The target was a TerB family tellurite resistance protein from Pseudomonadota.

Target sequence: MTTKPICSIKWNSLKKADHKFMISKHNFRKTDDFFKQILSALNYEKGIDQQRIALKMIRDEHFSDSELEILIPIIINIAVDGNIDNLPSAREVLFNNALNSNDIVRKKLTSMFDDFLSSEDDWIYMRLSELLIFLNYNDLRKRLIDKCKNSTDENILDVYTTFLQDYGWL

Starting minibinder: MNKIFTTEQAIKLVRAVLLRLYRDGPYEGSPTAERLLKVASDAVDAGRYDDDAIAKVKAAYAAFRAEHGLSDSFPMQALELAIRLL

The predicted pose of the binder on its target:
């Protein structure tokens, strides 16, 4: 009842590259300054590829709560105000960590929320809107809705009328 | 693991995302998108979020994903995450 996948030369090359990447991740995880290097790469805003690799490592590897306390605020900034190429990976890391019982993502996003709202920037508000759908933080979503709904800035009001209004029922 | 969404919320999210994608997006006329929207909407309209509703939504999503593939777009990412919670 099952069919075998199509196994072209390009598929086999992709599979081999994935295997090499998995081995490289395993070996890199064992380096003495693993966390320091991940943190450095994550903070390198102009290094889109460096951030991408760091986000993959954070997605795939275990970090302690104290390490996550440091990493999560940086990842929130990437998801909300970072390079568009890394937004999906940042959101995935945040969602996966929000499933953990330690509430670090909620705590850090809550502590940063006033700063994001003070930006008066429709790009930031739209990225927050998208993130809050993923995380389902009703209290923060209500605050964002109120901020956008009552705005005199047409672009910020558009965040409410074209997007947030559709998800207010959560 | 913490549950970010209840079953009700996850199915409602599927419906909301598909309404936006179907109404204003690239999947107008797609039979798998139409089916996924219908099964999610039927569950919401009936107020029924049992194992049968979950199974229908997951099956419709599998067909949708098979037709349209993976995407990093926010709506597709939201759909995938909502289904993972079911």
């Amino acid at each position: 009842m099952t069919t075998k996948p199509i196994c072209s030369i390009k598929w086999n090359s992709l599979k081999k590259a994935d295997h090499k990447f998995m081995i490289s991740k395993h070996n890199f995880r064992k380096t003495d300054d693993f966390f320091k290097q991940i943190l450095s790469a994550l903070n390198y805003e102009k290094g889109i590829d460096q951030q991408r690799i760091a986000l993959k490592m954070i997605r795939d590897e275990h970090f302690s709560d104290s390490e996550l306390e440091i990493l999560i605020p940086i990842i929130i900034n990437i998801a909300v105000d970072g390079n568009i190429d890394n937004l999906p990976s940042a959101r995935e890391v945040l969602f996966n960590n929000a499933l953990n019982s330690n509430d670090i993502v909620r705590k850090k996003l809550t502590s940063m929320f006033d700063d994001f709202l003070s930006s008066e920037d429709d790009w930031i508000y739209m990225r927050l809107s998208e993130l809050l759908i993923f995380l389902n933080y009703n209290d923060l979503r209500k605050r964002l809705i109120d901020k956008c709904k009552n705005s005199t800035d047409e672009n910020i009001l558009d965040v409410y009328t074209t997007f947030l209004q559709d998800y207010g029922w959560l | 693991m913490n549950k970010i969404f209840t079953t009700e919320q996850a199915i409602k999210l599927v419906r909301a995302v598909l309404l936006r994608l179907y109404r204003d997006g690239p999947y107008e006329g797609s039979p798998t998108a139409e089916r996924l929207l219908k099964v999610a909407s039927d569950a919401v309209d009936a107020g029924r979020y049992d194992d049968d509703a979950i199974a229908k939504v997951k099956a419709a999503y599998a067909a949708f994903r098979a037709e349209h593939g993976l995407s990093d777009s926010f709506p597709m990412q939201a759909l995938e995450l909502a289904i993972r919670l079911l």

All structures and outcomes here were computed, not measured.

The variant containing F74V was predicted to bind the target far more loosely than the starting design, which served as the baseline. F74, on binder helix 4, had rested against target E130, I133, F134 and F163. With valine, the binder could not be placed reliably, probably because such a short side chain could not cover that largely hydrophobic patch.

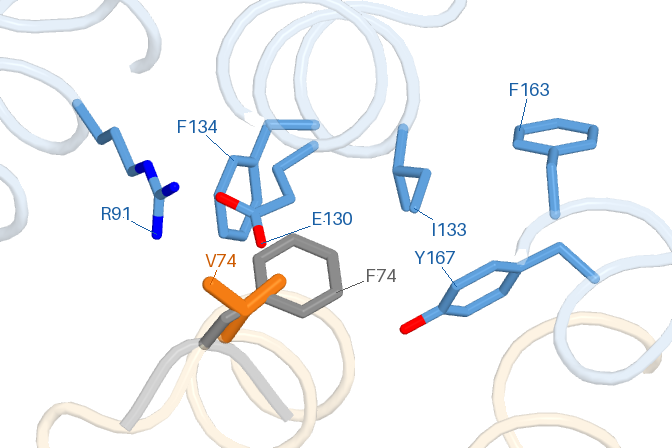
F74V is shown with target E130, I133, F134 and F163, with the old side chain in gray, the new one in orange and target residues in blue. Only one of the repeated predictions is pictured each time, with dashes for its possible hydrogen bonds; the description keeps to bonds found in a majority of the models.

Q9R rendered the modelled binder much less sticky toward the target. On binder helix 1, Q9 had only grazed target N136, W169 and L170, yet arginine left no convincing complex. Those light contacts don't explain so large a drop, though the added length or charge may have been hard to accommodate.

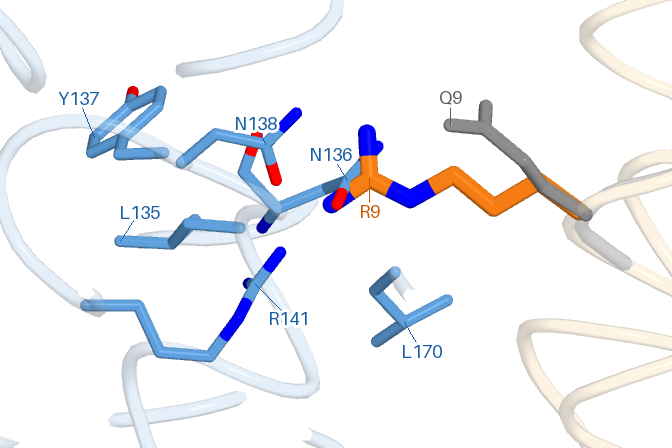
Q9R is overlaid on the baseline pose near target N136, R141 and L170.

K12I made predicted binding far weaker. K12, also on binder helix 1, had lain against target W169, and the variant's position on the target was uncertain. Lysine can stretch its flexible chain along an indole ring, which the short, branched isoleucine presumably could not imitate.

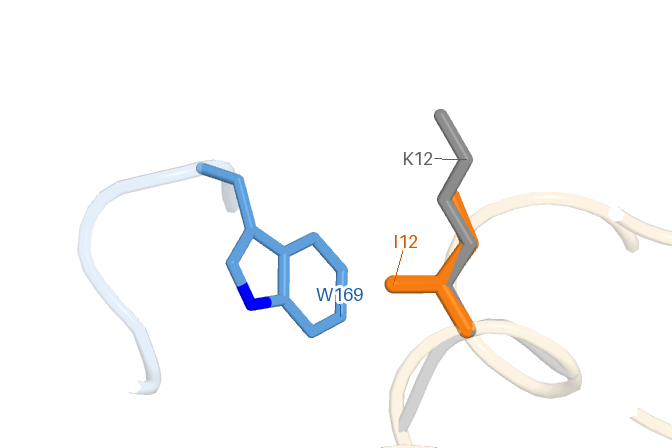
K12I is overlaid on the baseline pose beside target W169.

Given Q77R, the binder was expected to bind much worse. From binder helix 4, Q77 had hydrogen-bonded to target R91 and the backbone of target P88, while touching P88 and F134. Arginine gave no dependable binding mode. It cannot accept a hydrogen bond as glutamine does, and would likely have brought positive charge close to target R91.

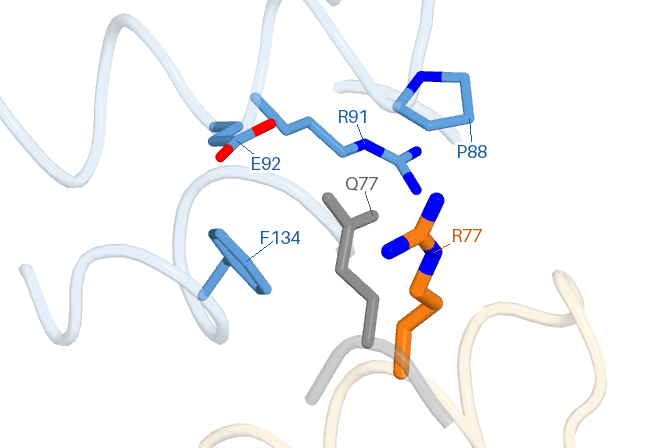
Q77R is shown with target P88, R91, E92 and F134.

Q77N, at the same binder position, yielded a far looser binder in the prediction, with no clear docking arrangement. Asparagine kept the amide but was one methylene shorter, suggesting that the hydrogen bonds to target P88 and R91 depended on reach as well as chemistry.

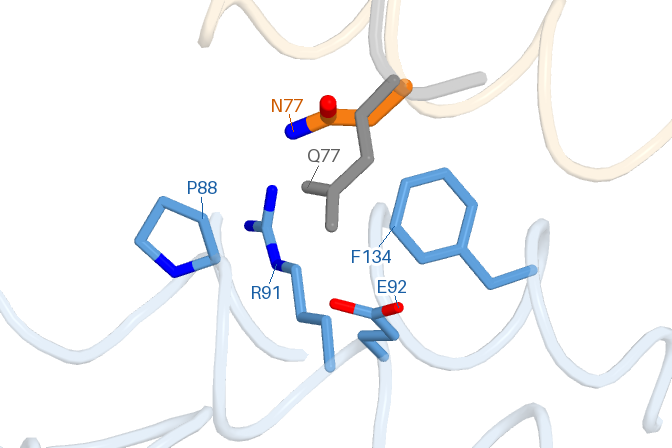
Q77N is shown near target P88, R91 and F134.

The sequence containing R20I was computed to bind more loosely. R20, on binder helix 1, had formed a salt bridge with target D166, hydrogen-bonded to the backbone of target T162 and leaned on target F163. Isoleucine could supply neither polar interaction, a plausible reason why the complex became uncertain.

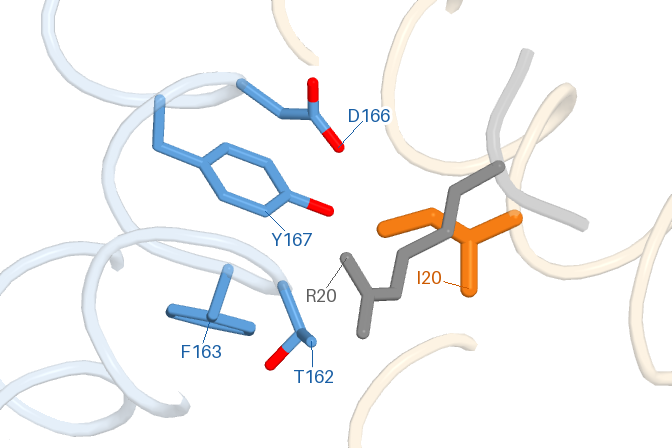
R20I is shown with target T162, F163 and D166.

F74N left the binder far less sticky in the prediction, and no trustworthy pose emerged. A small polar amide was apparently a poor substitute for the broad ring that had covered target I133, F134 and their neighbors.

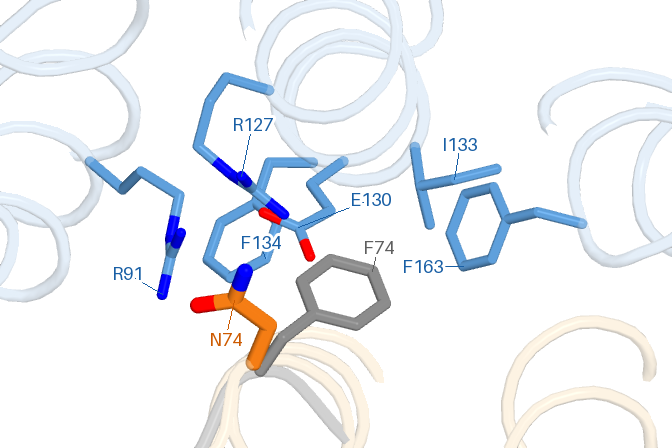
F74N is overlaid on the baseline pose among target E130, I133, F134 and F163.

Q77I made computed binding much weaker and left the binder's placement unresolved. Isoleucine's side chain could not hydrogen-bond to target P88 or R91, so hydrophobic bulk alone seemed insufficient here, even with target F134 close by.

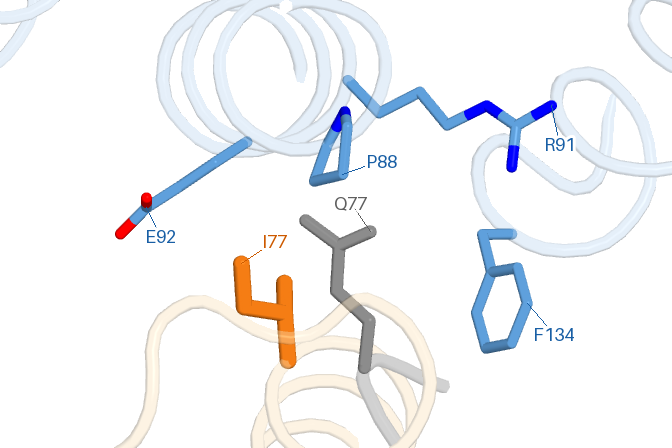
Q77I is shown beside target P88, R91 and F134.

With F5V, the binder was expected to bind far worse. F5 sat in the binder's N-terminal loop against target N136, and the valine variant had no well-defined complex. That contact hardly accounts for the size of the loss, although the ring may also have helped position the loop.

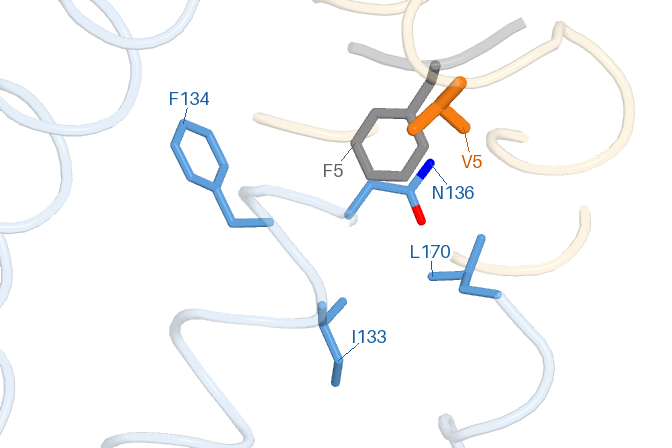
F5V is shown with target I133, F134, N136 and L170.

L13Y produced a looser predicted binder. L13, on binder helix 1, had nestled against target Y167. Tyrosine gave no reliable placement, perhaps because a larger, rigid ring with a hydroxyl fitted poorly into the space leucine had occupied.

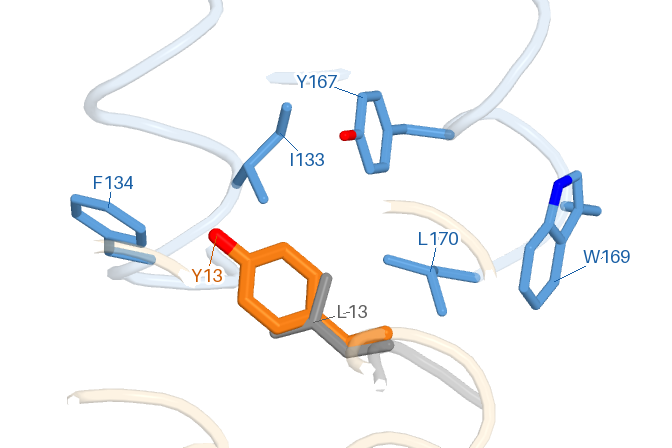
L13Y is shown near target F134, Y167 and W169.

The variant containing R84N was predicted to bind about as tightly as the baseline and was not kept. R84, on binder helix 4, had touched target F95 and hydrogen-bonded to target N96, whereas asparagine made no lasting contact. Binder R20 also lost its packing against target F163, so these interactions appeared dispensable.

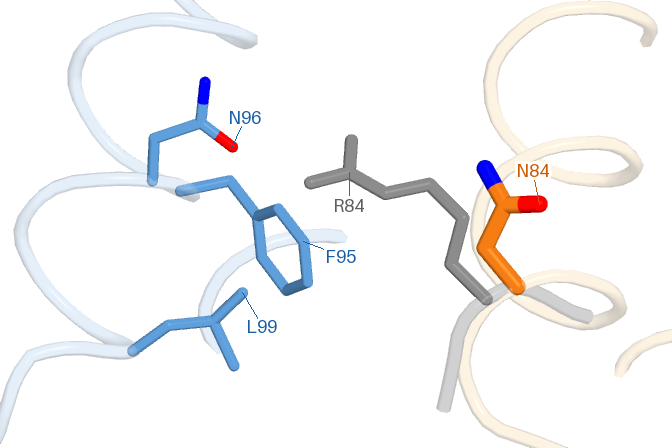
R84N is shown with target F95, N96 and L99.

F74R rendered the modelled binder much less sticky, without a credible docked structure. Arginine might in principle have paired with target E130, but its charged tip probably suited target I133 and F134 poorly. Size alone did not seem to replace the aromatic ring.

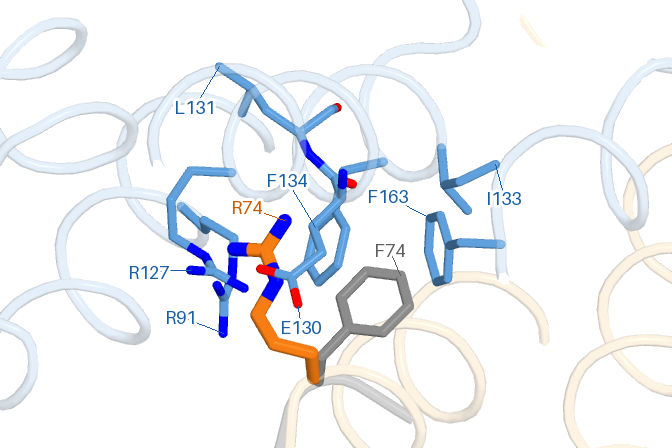
F74R is overlaid on the baseline pose near target R91, E130, I133 and F134.

A78L made predicted binding far stronger, and this variant became the baseline. On binder helix 4, alanine had only brushed target F134, while leucine reached target I133 and Y167, probably filling a hydrophobic gap. On binder helix 1, L13 gained contact with target W169, while A16 lost contact with target Y167 and R20 with target F163.

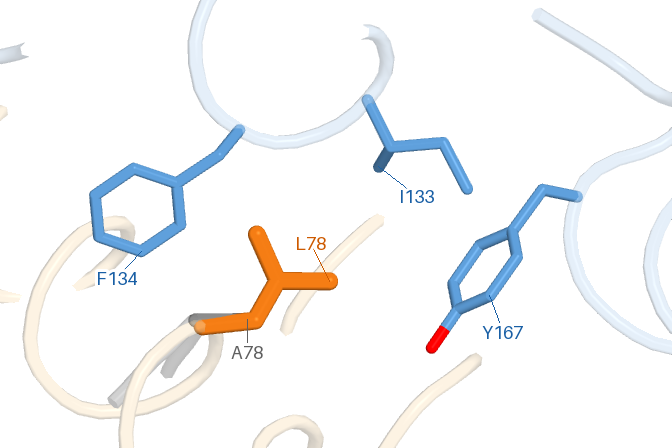
A78L is shown with target I133, F134 and Y167.

Given L78W, the binder was expected to bind much worse than the new baseline, so leucine stayed. Tryptophan lay against target R91, E130 and F134 instead of I133 and Y167, and the binder shifted. Binder F5 and L13 picked up target F134, and binder A16 regained target Y167. However, binder R20 lost its salt bridge to target D166, and binder D72 and F74 lost target P88 and E130, respectively. The indole was likely too bulky to fit without displacing the binder.

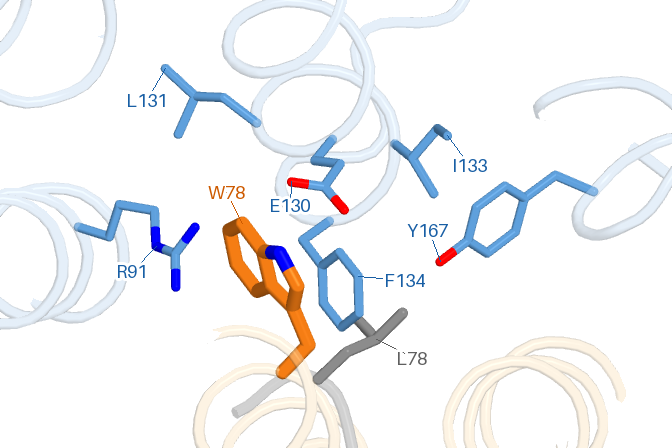
L78W is shown among target R91, E130, I133, F134 and Y167.

F74Y yielded a binder predicted to be roughly equivalent to the baseline, and phenylalanine was retained. In this background, binder F74 contacted target R91, E130, I133, F134 and Y167. Tyrosine kept the packing against R91 and E130 and added a hydrogen bond to the E130 backbone, which may have offset the lost hydrophobic contacts.

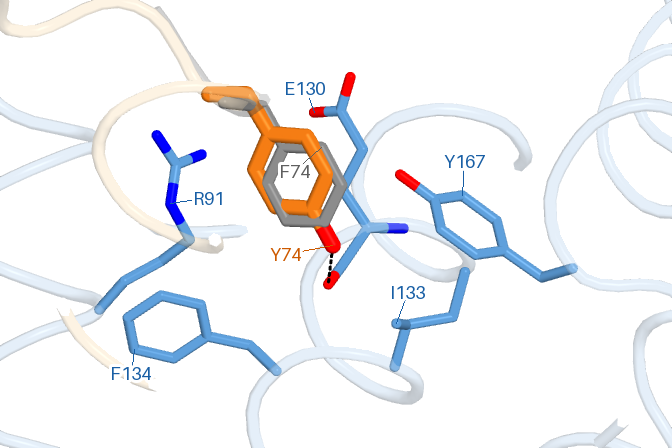
F74Y is shown with target R91, E130, I133, F134 and Y167.

The sequence containing R23H bound with essentially unchanged tightness in the prediction and was not carried forward. R23, on binder helix 1, had touched target Q165 and formed a salt bridge with target D166, while histidine had no persistent partner. Binder R20 also paired with D166, which may have made R23 redundant.

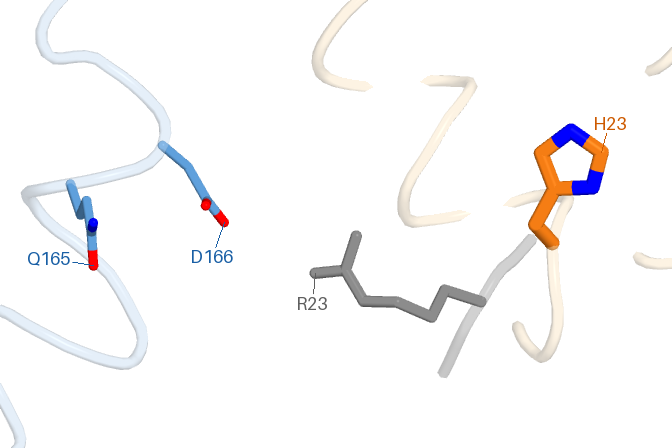
R23H is shown beside target Q165 and D166.

R84V left the modelled binder about as sticky as before, so the baseline stood. In this background, binder R84 only skimmed target E92, F95 and N96, and valine made no consistent contact. As with asparagine, the result suggested that little depended on this side chain.

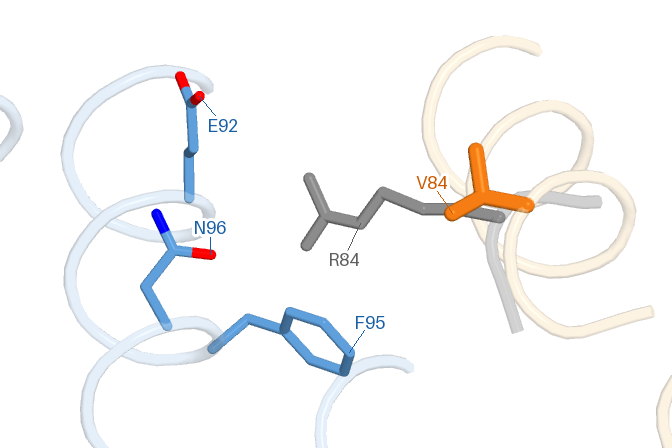
R84V is shown with target E92, F95 and N96.

L81V made computed binding stronger and was kept. On binder helix 4, valine contacted target F95 and F134, just as leucine had. The gains came elsewhere: binder M1 met target L99, binder F5 met target F134, and binder Q9 hydrogen-bonded to target N136. The smaller side chain may have let the binder's N-terminal region settle closer.

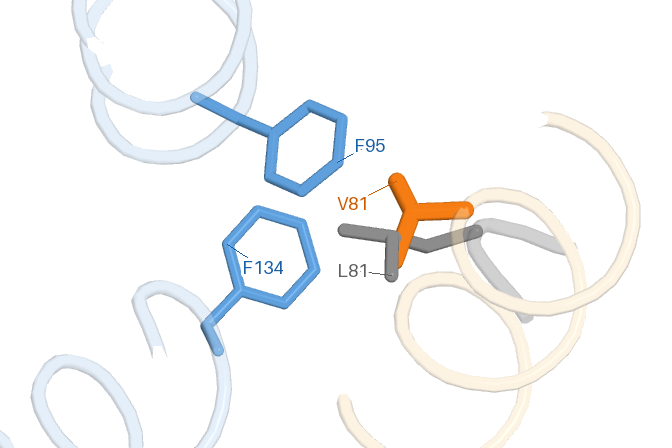
L81V is shown with target F95 and F134.

The best design overall carried A78L and L81V. It was predicted to bind far better than the start, with a confidently modelled interface.

Final sequence: MNKIFTTEQAIKLVRAVLLRLYRDGPYEGSPTAERLLKVASDAVDAGRYDDDAIAKVKAAYAAFRAEHGLSDSFPMQLLEVAIRLL

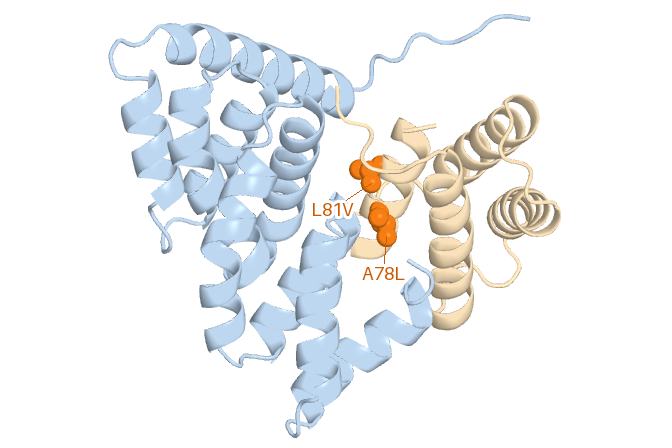
The whole final complex is shown with the target in pale blue, the binder in pale orange and the A78L and L81V side chains as orange spheres.

For this target, the predictions favored well-sized hydrophobic side chains on binder helix 4, facing target F95, I133, F134 and Y167. That meant an aromatic ring at 74 (phenylalanine or tyrosine), leucine at 78 and the more compact valine at 81. Beside them, they favored glutamine at 77, with the reach to hydrogen-bond to target P88 and R91.

Elsewhere on the binder, they favored keeping F5 and Q9 near target N136, K12 and L13 against the target's Y167 and W169 patch, and R20 paired with target D166, although each was compared with just one alternative. Binder positions 23 and 84 tolerated the replacements tried. The changes to avoid, by these predictions, were small or charged residues at 74, replacing the glutamine at 77, too little or too much bulk at 78, arginine at 9, tyrosine at 13, and short branched residues at 5, 12 or 20.